# Varying a nanobody against a GyrI-like domain

A histidine stood out from one strand of the binding site, among hydrophobic side chains and near helices bearing arginine and glutamate. The target was a GyrI-like small molecule binding domain-containing protein from Streptomyces, and the binder was a 126-residue nanobody.

Target sequence: MRYRIVEKEEFRVVGRKARVPLVHEGGNPAIAGFVRGIGPETLGRITALSDQGPAGIVGVSDRLDPSRAEGTELDYHHGVVTCAEAPEDMDVLAVPAGI

Starting binder: QVQLVESGGGLVQAGGSLRLSCAASGRTDNIYLMGWFRQAQGKEREFVATIVVSGGSAYYTNSVKGRFTISRDDATNTVYLQMNSLKPEDTAIYYCAAYVDDDSGYYDWGELDNYWGQGTQVTVSS

Every structure and outcome here came from computation, with nothing measured. Each variant was built on and compared with the best design so far, called the reference. All changes were in the binder, and numbering runs sequentially along each chain.

## Y99R

Y99, in the binder's CDR3 loop, lay against target L43, I57 and H78 and hydrogen-bonded to the histidine. Y99R was predicted to leave a far poorer binder. Arginine kept the hydrogen bond and the I57 contact but lost the other packing, suggesting that a flexible, charged chain could not replace the ring.

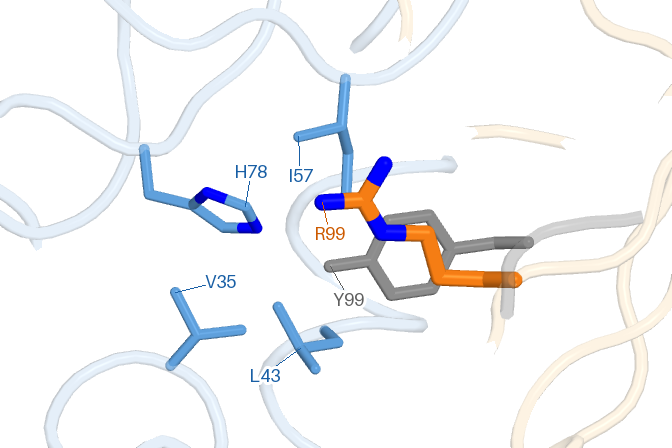
Y99R with target V35, L43, I57 and H78; in the close-ups, old side chains are gray, new ones orange and target residues blue. Each close-up shows one of several predicted models, with close polar atoms joined by dashes; the text follows the consensus of the predictions, so the two can differ.

## D113F

D113, in CDR3, had no consistent target contact. With D113F, the binder was expected to bind more strongly, and it became the reference. Phenylalanine reached target T47, G56 and I57, probably covering a largely nonpolar patch that suited a carboxylate poorly.

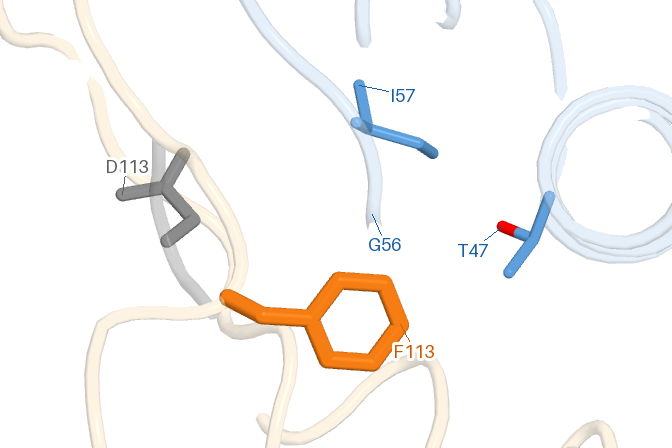
D113F with target T47, G56 and I57.

## G105Q

G105, also in CDR3, only grazed target G27, N28 and I31. The sequence containing G105Q bound more tightly in the prediction and was carried forward. Glutamine made no lasting contact, so the interface offered no explanation.

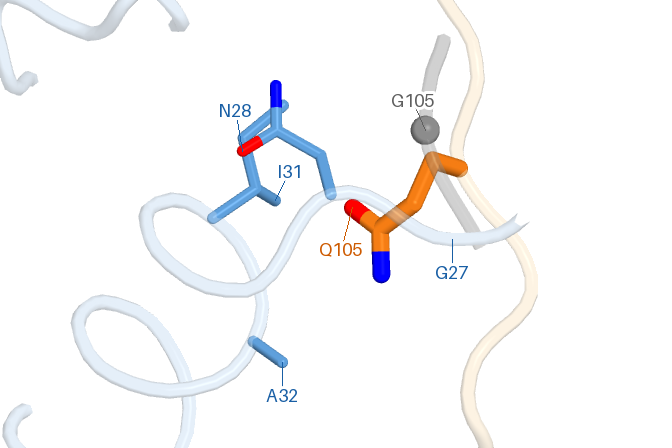
G105Q with target G27, N28, I31 and A32.

## Y32S

Y32, in CDR1, rested on target L43. The Y32S form was computed to perform far worse than the reference. Serine merely brushed target P40 and was presumably too short and polar to cover the leucine.

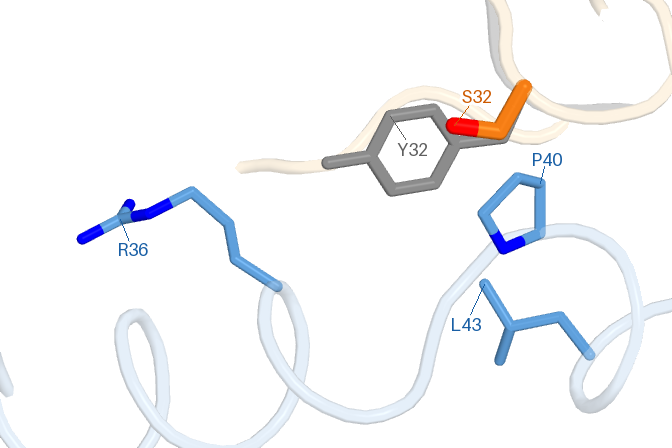
Y32S with target R36, P40 and L43.

## Y59H

Y59, in CDR2, lay along a target helix at G44, R45 and A48. Y59H was predicted to weaken binding. Histidine touched the same residues, though its smaller, more polar ring may have covered them less well.

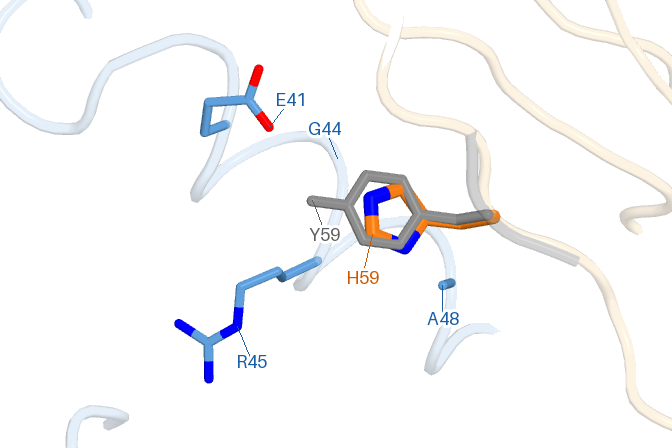
Y59H with target E41, G44, R45 and A48.

## S57T, G110P and L112F

S57, in CDR2, hydrogen-bonded to target E41. In CDR3, the backbones of G110 and L112 bonded to those of target G59 and I57 respectively, and L112 contacted target I57, V58 and H78. With S57T, G110P and L112F together, predicted binding was about unchanged, and the reference stayed. All these contacts survived, although the separate effects of the changes remained unknown.

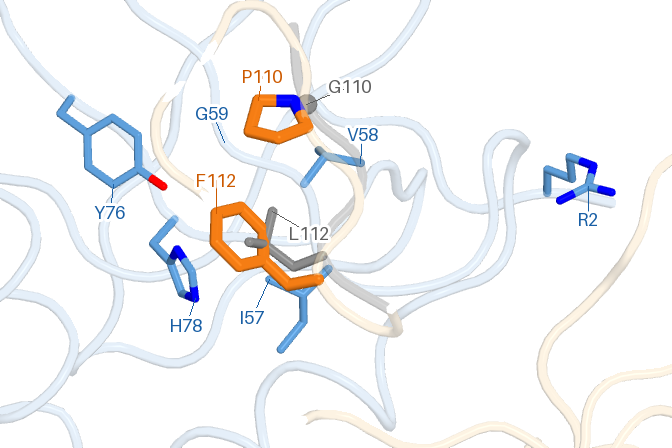
L112F and G110P with target R2, I57, V58, G59, Y76 and H78.

## Y59S

Y59S removed the CDR2 ring that covered target G44, R45 and A48. It was predicted to leave a far poorer binder. No reliable pose emerged, but alongside Y59H the result suggested a need for a broad side chain here.

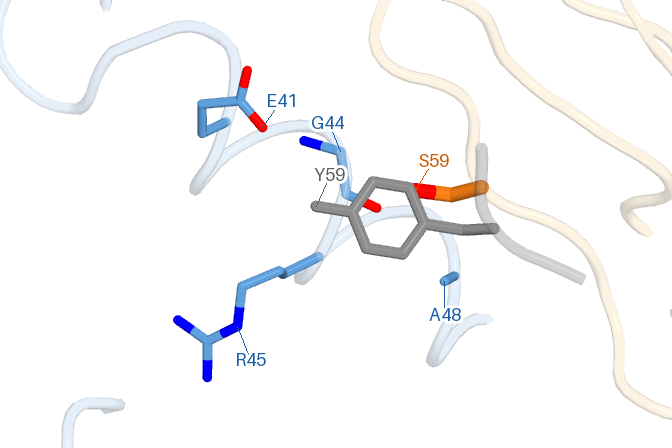
Y59S with target E41, G44, R45 and A48.

## S57N

S57N placed an amide where the CDR2 serine bonded to target E41. This variant was expected to bind about as strongly as the reference and was set aside. Asparagine kept the bond and added packing against E41, so several small hydrogen-bond donors seemed acceptable.

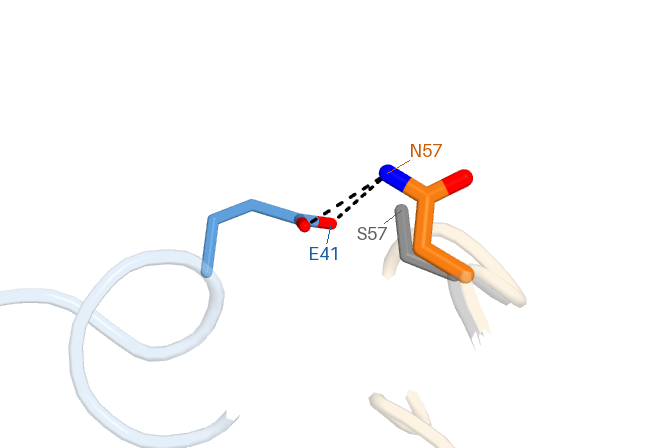
S57N with target E41.

## Y99N

Y99N shortened the CDR3 residue that touched target L43 and I57 and bonded to H78. The sequence was modelled as binding far more loosely, and no dependable pose was found. As with arginine, hydrogen-bonding ability apparently could not make up for the missing aromatic surface.

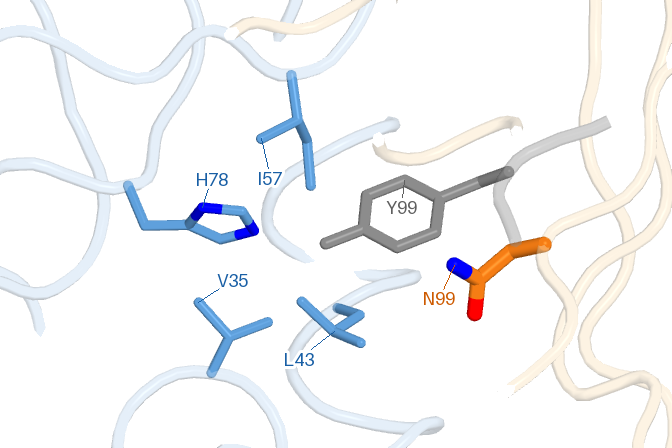
Y99N with target V35, L43, I57 and H78.

## F113L

In the reference, F113 of CDR3 sat on target T47 and G56. The F113L form performed worse in the prediction. Leucine instead contacted target I57 and V58, with a backbone bond to I57, while binder T50 lost touch with target T47. Hydrophobicity alone seemed insufficient without the ring's reach.

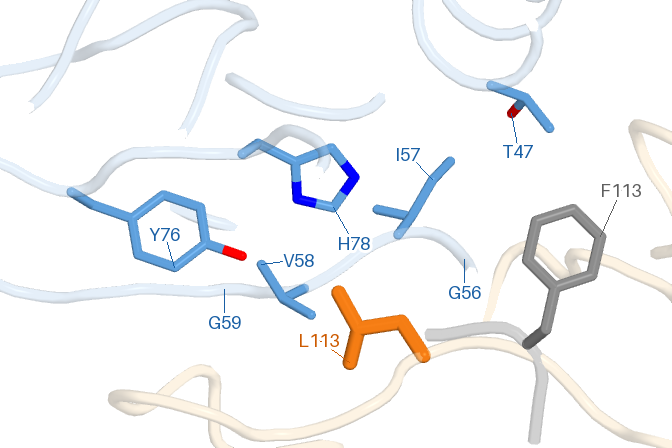
F113L with target T47, G56, I57, V58, G59, Y76 and H78.

## D101W

D101, in CDR3, lay against target R36 and formed a salt bridge with it. D101W had little effect on predicted binding and was not kept. Tryptophan settled on target I31, A32 and V35, perhaps trading the charge pair for nonpolar contact of similar worth.

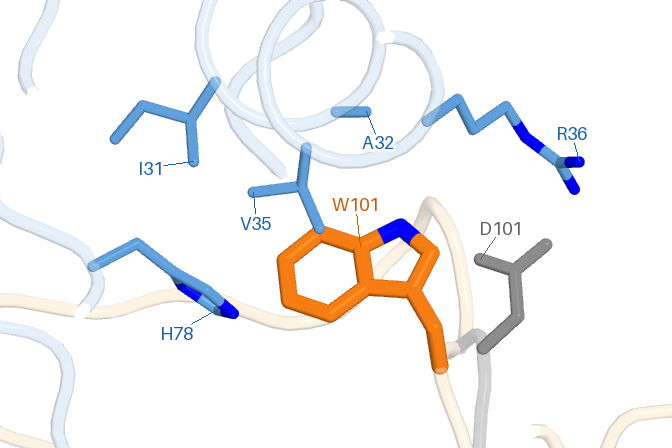
D101W with target I31, A32, V35, R36 and H78.

## G110Y

G110, in CDR3, made a backbone hydrogen bond with target G59. With G110Y, computed binding was greatly weakened. The bond disappeared, the binder shifted, and tyrosine only skimmed target I57, V58 and G59. Since proline had been tolerated in combination, bulk was a likelier cause than lost glycine flexibility.

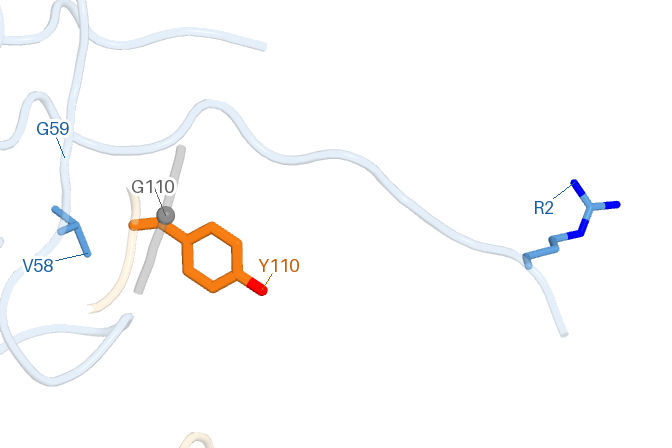
G110Y with target R2, V58 and G59.

## D103A

D103, in CDR3, also formed a salt bridge with target R36. D103A was predicted to leave an essentially unchanged binder, so the reference stood. Alanine touched target A32 instead. The bridge appeared dispensable, possibly because binder D101 could still pair with the arginine.

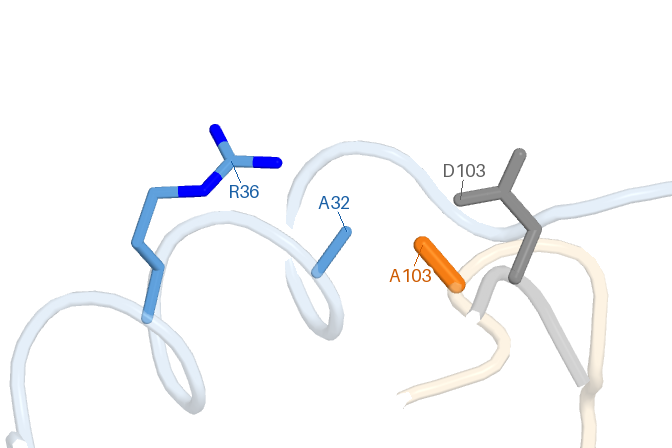
D103A with target A32 and R36.

## V52I

V52, in CDR2, nestled against target P40 and E41. With V52I, the binder was expected to bind far more weakly. Isoleucine kept both contacts, but binder L33 lost target G44. The extra carbon may have crowded a close fit, though the contacts hardly explained so large a drop.

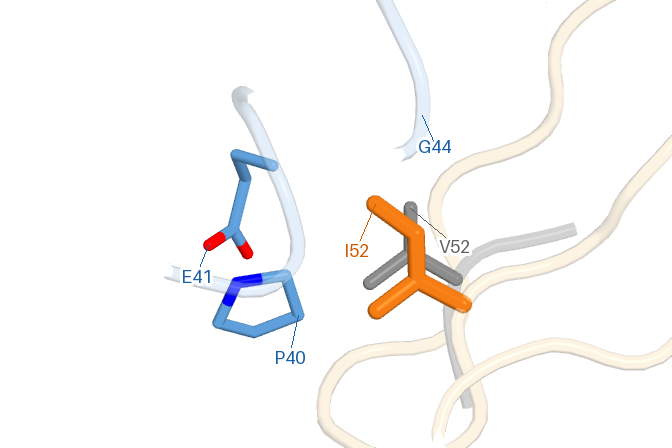
V52I with target P40, E41 and G44.

## F113V

F113V put a short, branched side chain in place of the CDR3 ring on target T47 and G56. The sequence bound more loosely in the model. Valine found no stable contact, the pose moved, and binder G110 lost its bond to target G59. Like leucine, valine probably could not fill the ring's space.

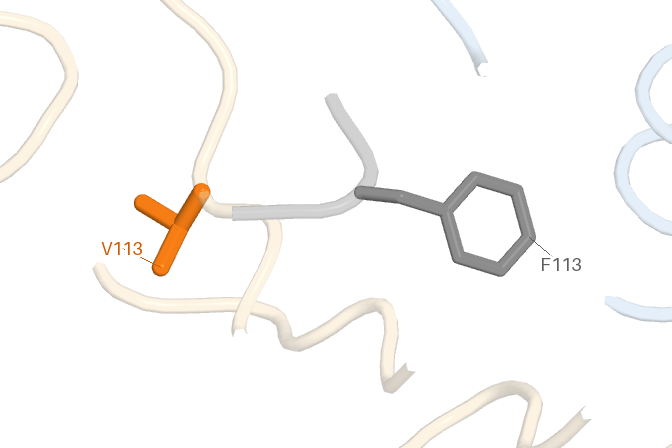
F113V, with the reference binder overlaid on the variant's pose and no target residue near enough to draw.

## Y32W, D103E and L112Y

Y32 of CDR1 touched target L43. In CDR3, D103 paired with target R36, while L112 contacted target I57, V58 and H78. The form carrying Y32W, D103E and L112Y was predicted to perform better and became the reference.

W32 spanned target R36, P40 and L43, and E103 kept the salt bridge while also packing against R36. Y112 added target G59 and retained the backbone bond to I57. Elsewhere, binder Y106 and Y107 gained contacts with the target loop from G26 to N28, while binder W109 lost several. Broader coverage may have helped, but no single change could be credited.

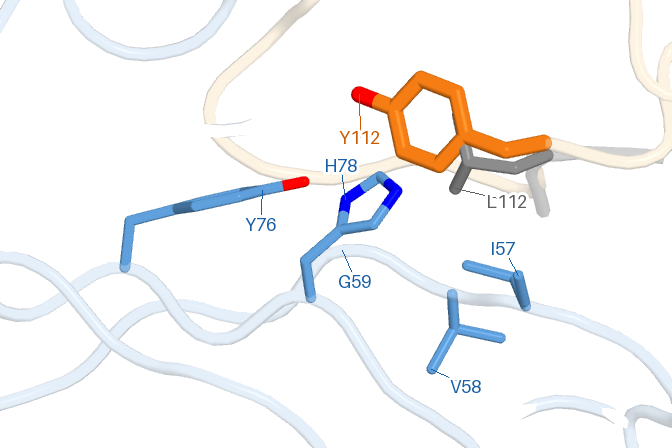
L112Y with target I57, V58, G59, Y76 and H78.

## D108P

D108, in CDR3, hydrogen-bonded through its backbone to target S61. D108P had no clear effect on predicted binding and was not adopted. Proline preserved the bond and touched target I31, suggesting that the backbone mattered more than the charge.

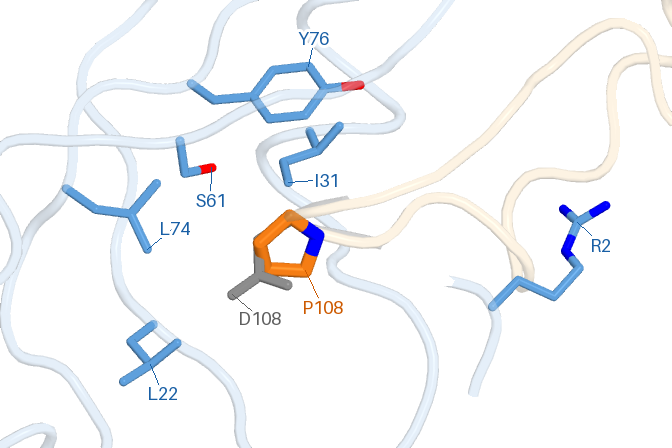
D108P with target R2, L22, I31, S61, L74 and Y76.

## What the predictions favored

The best design carried Y32W, D103E, G105Q, L112Y and D113F. Its interface was modelled with confidence, and it was predicted to bind far better than the starting nanobody.

Final binder: QVQLVESGGGLVQAGGSLRLSCAASGRTDNIWLMGWFRQAQGKEREFVATIVVSGGSAYYTNSVKGRFTISRDDATNTVYLQMNSLKPEDTAIYYCAAYVDDESQYYDWGEYFNYWGQGTQVTVSS

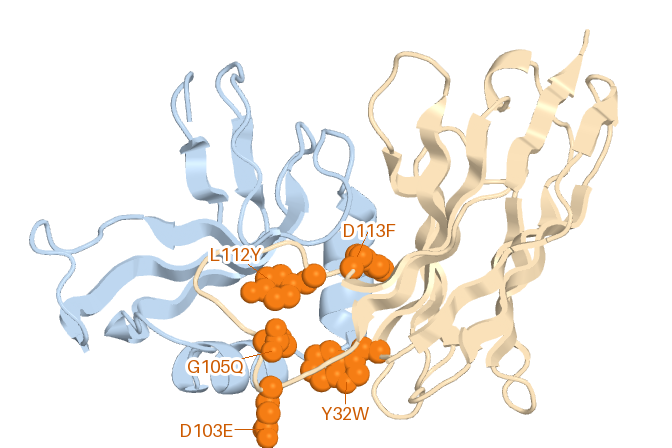
The final complex, with the target pale blue, the binder pale orange and side chains that differ from the start as orange spheres.

The predictions favored aromatic rings at four binder positions: tyrosine at 99 against target L43, I57 and H78; tyrosine at 59 along target G44, R45 and A48; phenylalanine at 113 over target T47, G56 and I57; and tyrosine or tryptophan at 32 on target L43. Backbone bonds from binder 110 and 112 to target G59 and I57 accompanied this packing, with leucine or an aromatic residue accommodated at 112.

Polar positions were more forgiving. Binder 57 accepted several small donors to target E41, and either salt bridge to target R36 could be replaced individually. Glutamine was preferred to glycine at binder 105, for reasons unresolved. The changes to avoid, according to the predictions, were smaller or nonaromatic replacements for the four rings, and added bulk such as isoleucine at binder 52 or tyrosine at binder 110.